The target is the BMFP domain-containing protein YqiC from Breznakia.

Target sequence: MIVKKKMQITPEAYFEFIMEHLLAELPKSMQKKITKKDIKKGLKYRQTYKLAKGDFVSKKEIVEFEYGVVYKLQMDIPDGYQYIEHRVKKLSDNEIEVSYEESLDSSKASTSLFHKMKARSNKKQMLQRLAAIEEYIIGKKEEAE

Starting binder: LKLKFNIESDDPAELILAAFALKHGDLPEERRERIRARIAEVYAGMSRSERGMFNYRAGVEFRPLELLAAAE

This is the structural model for those sequences.
């Protein structure tokens, strides 16, 4: 599923958000070692979530990265991968169009779990996530002034 | 889905996980009210950019966990 939104910002401002989010998402041990220069295609990391039934580990990999253009994240699931993609098209000096895509690639595409995941994706929530990014970027500009 | 987190922690990741648990988790209503109150308190002190990052992370960071919630 894909949504698009125009924003009155630059590609660089959008990708500074991407970089800040990625640095915040890394495990603390990696945060001490990794800088913005290390964020590129092939970067792998894990997040561990503590559940009542034990730990859940989410394995993540950056599979596409071009600063100011594209960022795609692969997240492991039991029978395949989830993907989040941010793609930026420059429209003018201070205007971009963002394409935000969520997708699922499962070797068991006919399973009820695969269909439940597709049914839970909705454009309203995806547009709310783009609105949150825009709020971050506008807020950073205001706070720097 | 029963998650473990501490809303009194100084680690913002704990509050982001708590926000996810309000949306997708199995929580008694009394605990939900305490979590909402704590998030509202911290969120009110956030800058505009901090609120944007918090809202984005709460919506996206845990997409793999949404798969587990859907299986239940």
């Amino acid at each position: 599923m894909i949504v698009k939104k125009k924003m009155q910002i630059t590609p660089e401002a959008y990708f500074e958000f991407i970089m800040e989010h990625l640095l915040a998402e890394l495990p603390k041990s990696m945060q001490k070692k990794i800088t913005k220069k290390d964020i590129k295609k092939g970067l792998k990391y894990r997040q561990t979530y503590k559940l009542a039934k034990g730990d859940f580990v989410s394995k993540k990999e950056i599979v596409e990265f071009e600063y100011g253009v594209v960022y795609k994240l692969q997240m492991d699931i039991p029978d395949g991968y989830q993907y989040i993609e941010h793609r930026v098209k420059k429209l003018s000096d201070n205007e971009i169009e963002v394409s935000y895509e969520e997708s699922l690639d499962s070797s068991k595409a006919s399973t009820s779990l695969f269909h439940k995941m597709k049914a839970r994706s909705n454009k309203k929530q995806m547009l709310q996530r783009l609105a949150a990014i825009e709020e971050y970027i506008i807020g950073k500009k205001e706070e720097a002034e | 889905l029963k998650l473990k987190f501490n809303i009194e922690s100084d680690d913002p990741a704990e509050l982001i996980l708590a926000a996810f648990a309000l949306k997708h988790g199995d929580l008694p209503e009394e605990r939900r009210e305490r979590i909402r109150a704590r998030i509202a308190e911290v969120y009110a002190g956030m800058s505009r950019s901090e609120r944007g990052m918090f809202n984005y992370r709460a919506g996206v960071e845990f997409r793999p966990l949404e798969l587990l919630a859907a299986a239940e």

Every structure described here, and every gain, loss or lack of effect, was computed rather than measured.

## Design 1: position 62

With F62→S, in helix 3, the binder ranked better than the starting sequence and became the incumbent. The phenylalanine had rested against target Y49, whereas serine found no lasting partner. Binder L17 now reached Y49 and binder K4 met target A52, while some other contacts lapsed. Any benefit may therefore have been indirect.

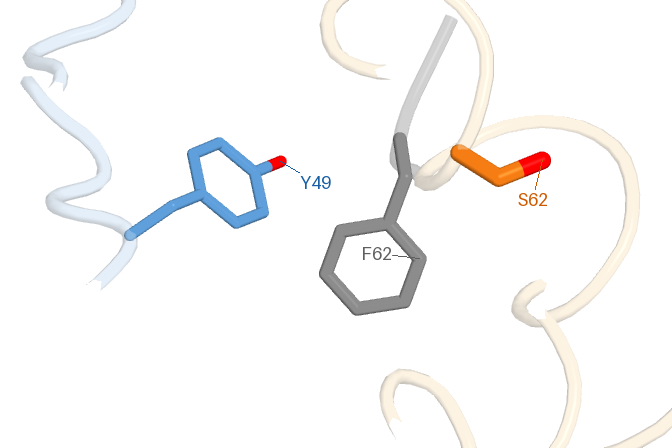
F62→S beside target Y49, with the old side chain gray, the new one orange and the target's residues blue. Each close-up shows one of several predicted models, with close polar atoms joined by dashes; the discussion ignores those that don't recur across predictions.

## Design 2: positions 64 and 67

P64→V + L67→F was predicted to be beneficial, and both changes were kept. Proline had touched target S58; valine lay against Y49. Phenylalanine retained leucine's contact with target I77 and exchanged Q82 and A119 for L104 and M117. Removing a proline from helix 3 and covering a hydrophobic patch are both plausible reasons.

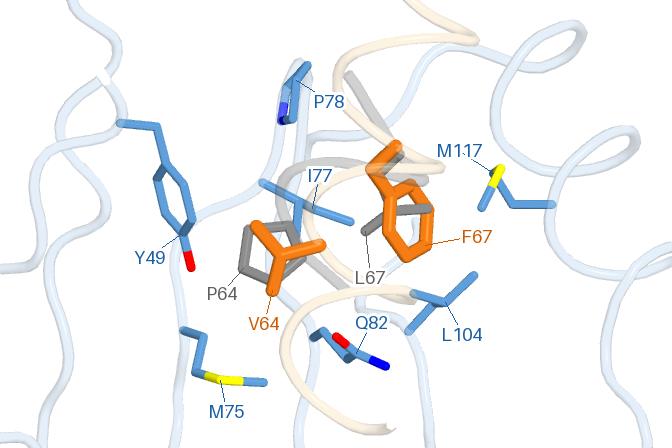
P64→V + L67→F among target Y49, I77, L104 and M117.

## Design 3: position 17

L17→V, in helix 1, ranked about level with the incumbent and was set aside. Neither side chain held a steady contact with the target, which probably left little to gain or lose.

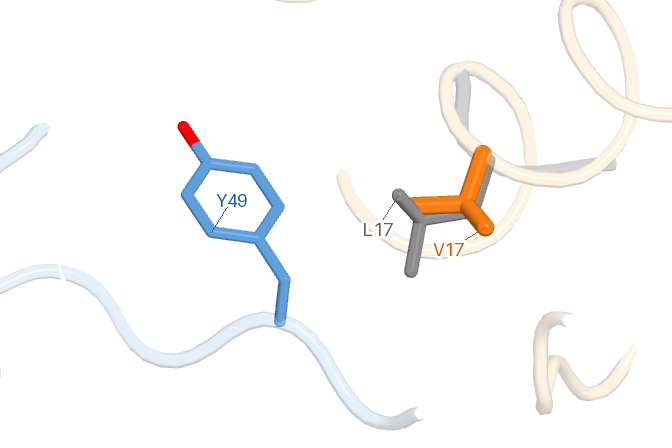
L17→V, shown with target Y49.

## Design 4: positions 49 and 53

By the model, S49→Q + M53→P was far less likely to bind. Serine had nestled against target Y136, G139 and K140 and hydrogen-bonded to E143; glutamine made only a backbone hydrogen bond with Y136. Methionine had covered target F17, E20, H21 and Y136, of which proline kept just Y136. Binder R48 also lost its salt bridge to target E142. Crowding at 49 or a helix distorted by proline could each have been responsible.

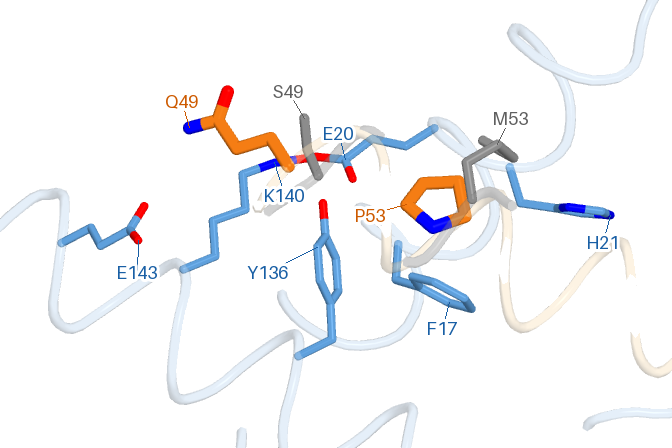
S49→Q + M53→P with target F17, H21, Y136 and E143, the old binder laid onto the new pose.

## Design 5: position 67

F67→Y was predicted to be neutral. The ring stayed against target I77 and M117, traded L104 for P78 and L113, and hydrogen-bonded to the P78 backbone. That bond may only have repaid the cost of taking a hydroxyl out of water.

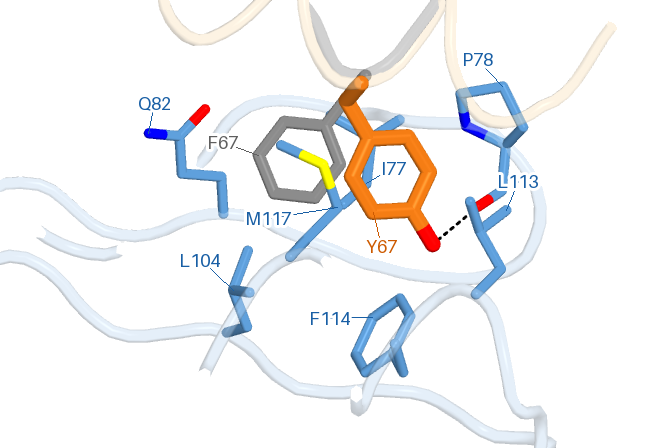
F67→Y near target I77, P78, L113 and M117.

## Design 6: positions 3 and 56

L3→P + Y56→R ranked far worse, and the binder could no longer be placed reliably. L3, in a loop, had only grazed target K50 and L51. Y56 had sat among target F17, H21, H86, R129 and I133, hydrogen-bonding to H86. Arginine would bring a positive charge into this partly nonpolar pocket beside R129, making it the likelier cause, although the proline may have contributed.

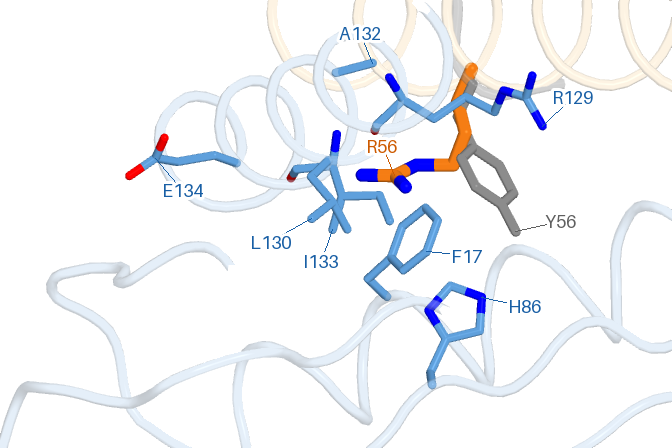
Y56→R laid onto the earlier pose, with target F17, H86, R129 and I133.

## Design 7: positions 63 and 67

R63→M + F67→N left the ranking essentially unchanged. Arginine's salt bridge to target E102 gave way to methionine contacts with Q82, I84 and E102. Asparagine left phenylalanine's hydrophobic patch and hydrogen-bonded to target Q82. Either both positions were tolerant, or a gain at one offset a loss at the other.

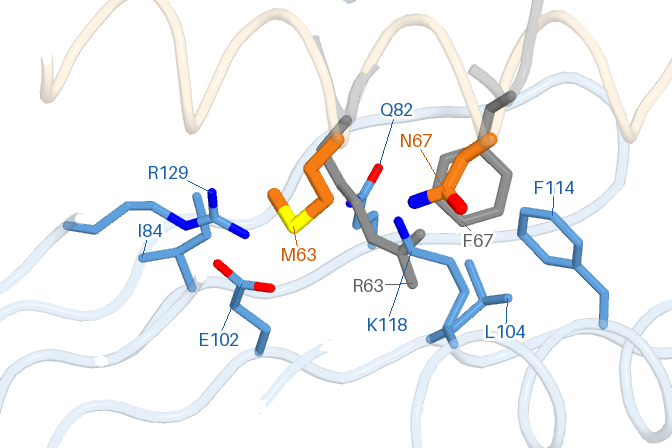
R63→M + F67→N with target Q82, I84, E102 and L104.

## Design 8: positions 3 and 61

The prediction for L3→I + E61→F was deleterious. Isoleucine settled against target L51, which leucine had merely brushed. Phenylalanine touched target Q47 and Y49 but could not reproduce glutamate's hydrogen bonds to them, and binder L68 lost contact with Y49. A rigid, bulky ring may fit poorly here, though neither change was tested alone.

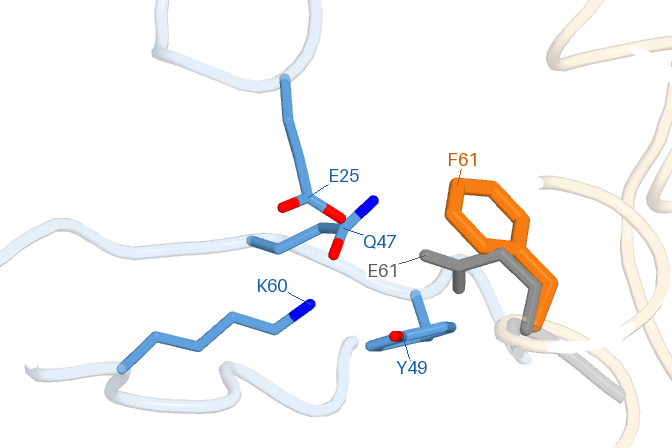
E61→F among target E25, Q47, Y49 and K60.

## Design 9: positions 61 and 62

E61→M + S62→F was more likely to bind, by the model, and became the incumbent. Methionine kept the contact with target Y49 and removed a negative charge near target E25. It also gave up glutamate's hydrogen bonds, so their loss alone probably did not explain design 8. The restored F62 had no consistent partner, while binder L68 gained target L51. Relief of repulsion by a flexible side chain is a reasonable but unproven reading.

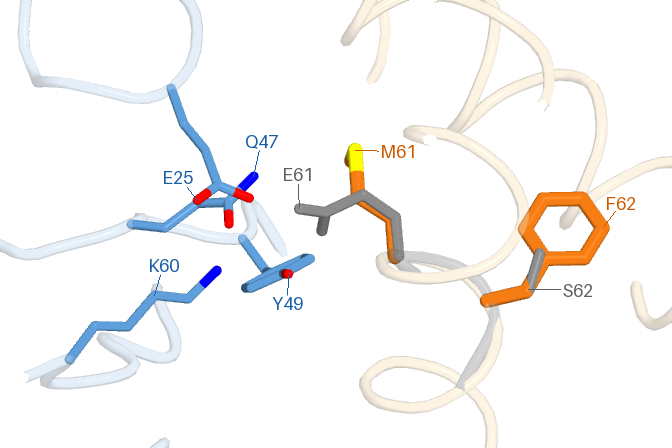
E61→M + S62→F with target E25, Q47, Y49 and K60.

## Design 10: position 67

Reverting F67→L ranked about the same, so phenylalanine stayed. Leucine reached target I77 and L104 but not M117. The ring thus seemed dispensable, which suggests that P64→V mattered more in design 2, although the surrounding sequence had since changed.

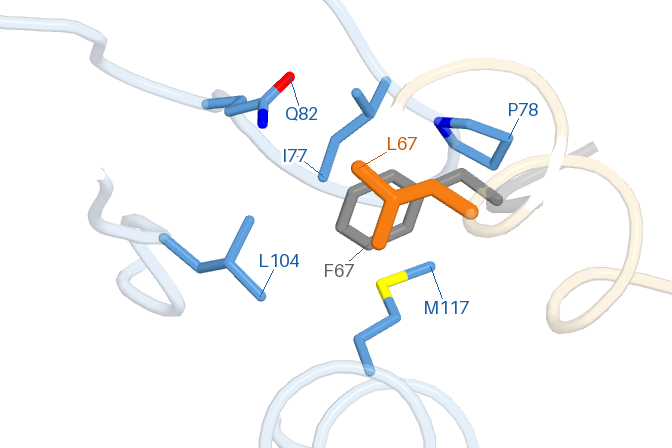
F67→L beside target I77, L104 and M117.

## Design 11: positions 56 and 68

Y56→S + L68→G was predicted to be strongly deleterious. Serine touched target F17 and hydrogen-bonded to H21, but lost tyrosine's reach to H86, R129 and I133. Leucine had covered target L51, F56 and P78; glycine only skimmed the latter pair. Both changes removed side-chain bulk, and glycine can also loosen a helix. Together with design 6, this pointed to Y56 as an anchor without isolating it.

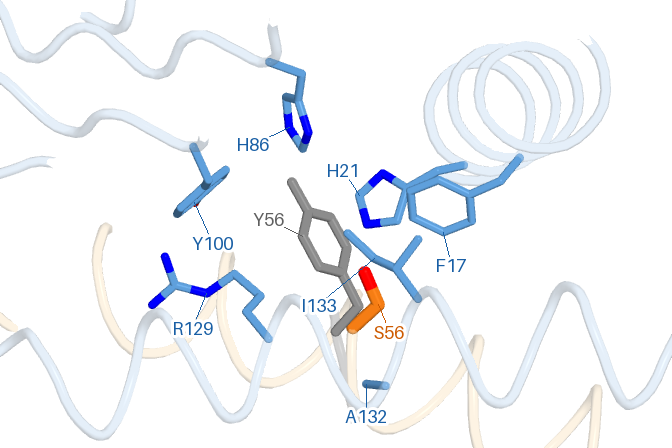
Y56→S among target F17, H21, H86, R129 and I133.

## Design 12: position 61

M61→H ranked neither better nor worse. Histidine preserved the contact with target Y49 and added hydrogen bonds to it and E25, while binder R57 formed a salt bridge with target E25. Competition from water may have limited the value of these polar contacts.

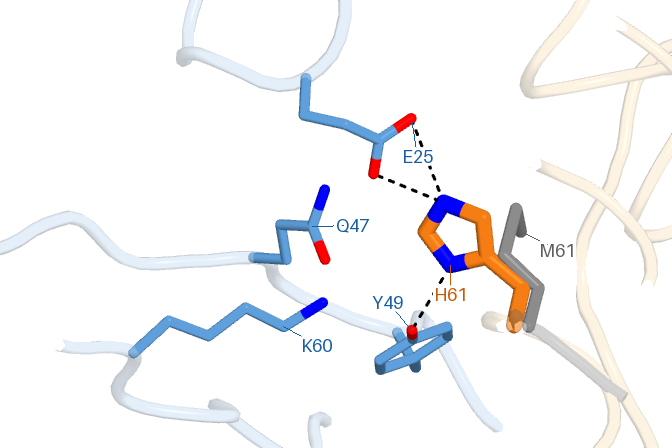
M61→H near target E25, Q47, Y49 and K60.

## Design 13: position 4

The charge reversal K4→E was neutral in the prediction. Both residues made a backbone hydrogen bond with target K50 and lay along K50, L51 and A52. This binder loop apparently depended on its main chain more than on the charge at 4.

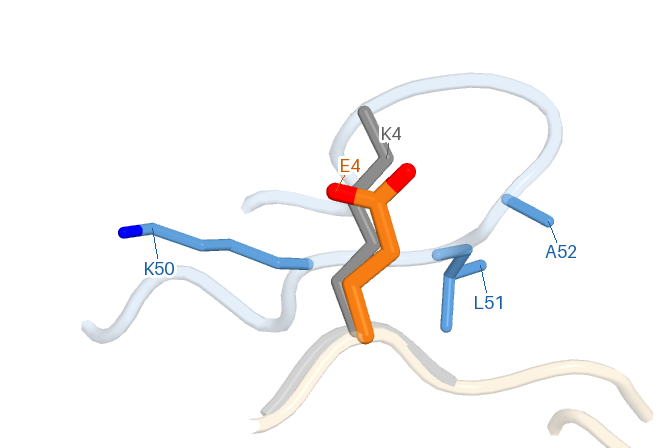
K4→E alongside target K50, L51 and A52.

## Design 14: positions 61 and 64

By the model, M61→H + V64→Y was about as likely to bind as the incumbent. Histidine again hydrogen-bonded to target E25 and Y49. Valine had touched only Y49, whereas tyrosine also reached target F56, S58, M75 and I77, with hydrogen bonds to S58 and the D76 backbone. Binder R48 and L68 lost some contact, but the contacts do not clearly explain why the wider footprint brought no gain.

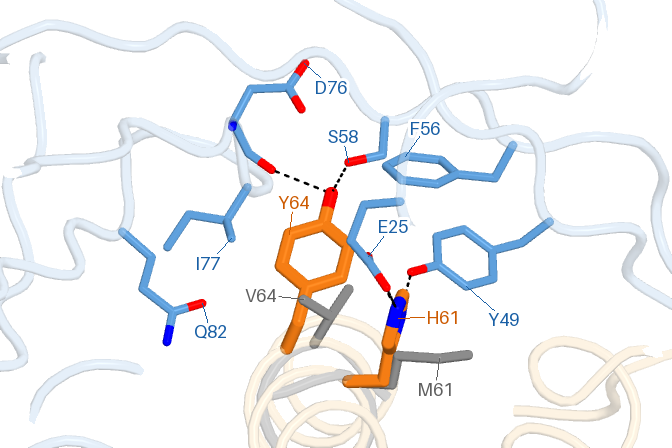
M61→H + V64→Y with target E25, Y49, F56, S58 and D76.

## Design 15: positions 49 and 52

A far worse ranking followed S49→N + G52→F. Glycine had scarcely met the target, and phenylalanine now pressed against its F17, A132, I133 and Y136. Asparagine, however, kept only Y136 of serine's partners. Binder S47 lost its hydrogen bond to target E143, and binder R48 left target I138 and G139. As in design 4, added bulk may have pried the start of helix 3 from the target helix.

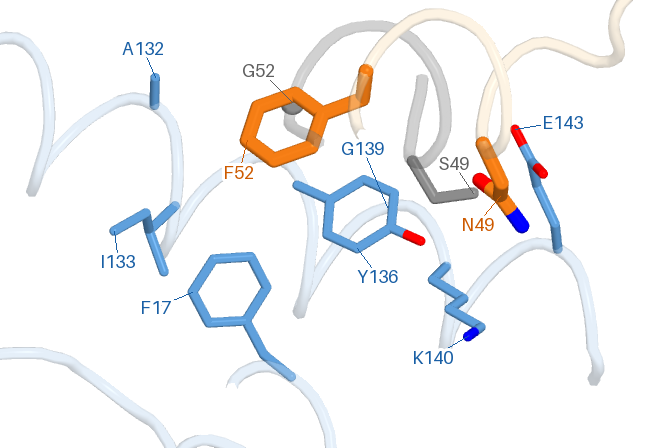
S49→N + G52→F with target F17, A132, Y136 and E143.

## Design 16: positions 14 and 59

E14→Q + G59→S had no appreciable predicted effect. Position 14, in helix 1, made no sustained target contact in either form. Serine hydrogen-bonded to target R129, which glycine had hardly touched. There seemed to be room for a small side chain, but little reward for it.

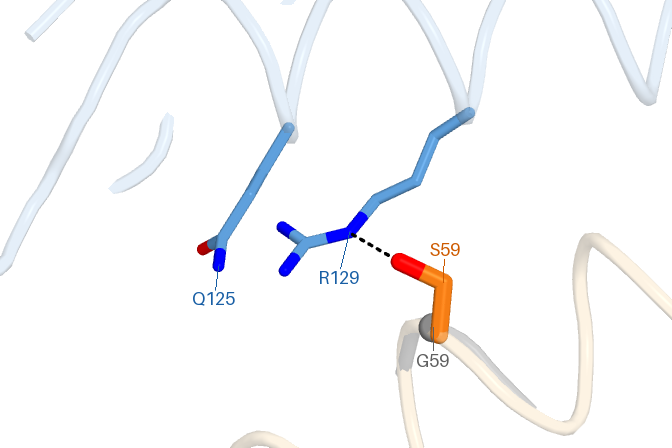
G59→S beside target Q125 and R129.

## Design 17: position 70

A70→E ranked on a par with the incumbent and was not kept. Alanine had made only glancing contact; glutamate lay against target L113, K116 and M117 and formed salt bridges with K116 and R120. Such pairs at an interface edge often add little, since water already solvates them well.

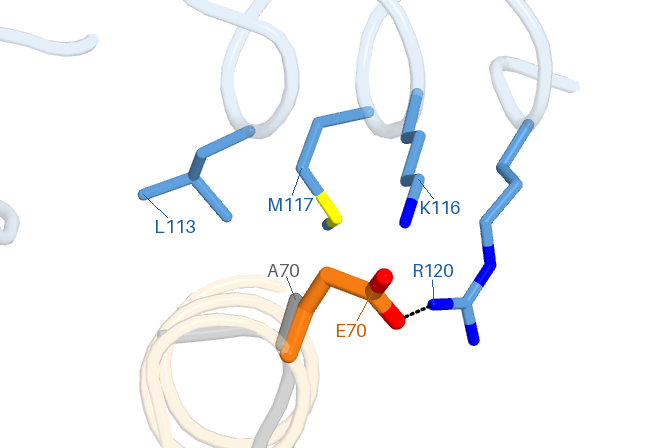
A70→E with target L113, K116, M117 and R120.

## What the target wants

The best binder was design 9, which ranked far better than the start and had a confidently predicted interface. It carried E61→M + P64→V + L67→F, with position 62 returned to phenylalanine.

Final binder: LKLKFNIESDDPAELILAAFALKHGDLPEERRERIRARIAEVYAGMSRSERGMFNYRAGVMFRVLEFLAAAE

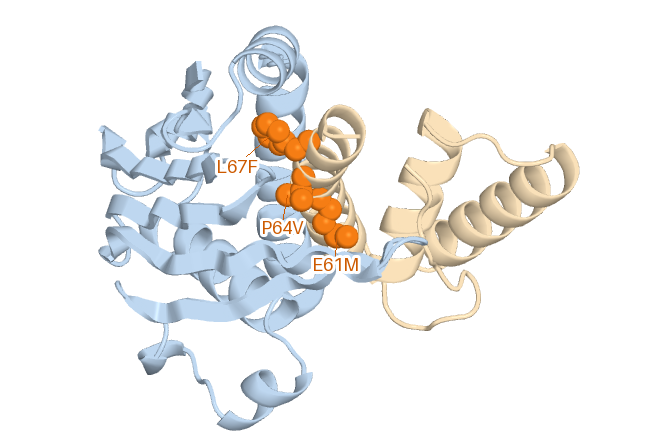
The final complex, with the target pale blue, the binder pale orange and side chains that differ from the start as orange spheres.

The predictions favor an interface carried by binder helix 3, aided by backbone pairing of binder K2 and K4 with target A52 and K50. At the start of the helix they favor small residues at 49 and 52, letting S47, R48 and S49 engage target E135, E142 and E143. Next come methionine at 53 and tyrosine at 56, against target F17 and H21. These preferences rest on paired changes, so individual contributions remain uncertain.

Farther along, the predictions favor methionine or histidine at 61, near target E25, valine or tyrosine at 64, against target Y49, and a hydrophobic side chain at 68. Position 67 accepted several residues, and extra hydrogen bonds or salt bridges brought no evident gain. The changes to avoid, by the model, are added bulk at 49 and 52, proline within helix 3, replacement of Y56, glycine at 68 and possibly phenylalanine at 61.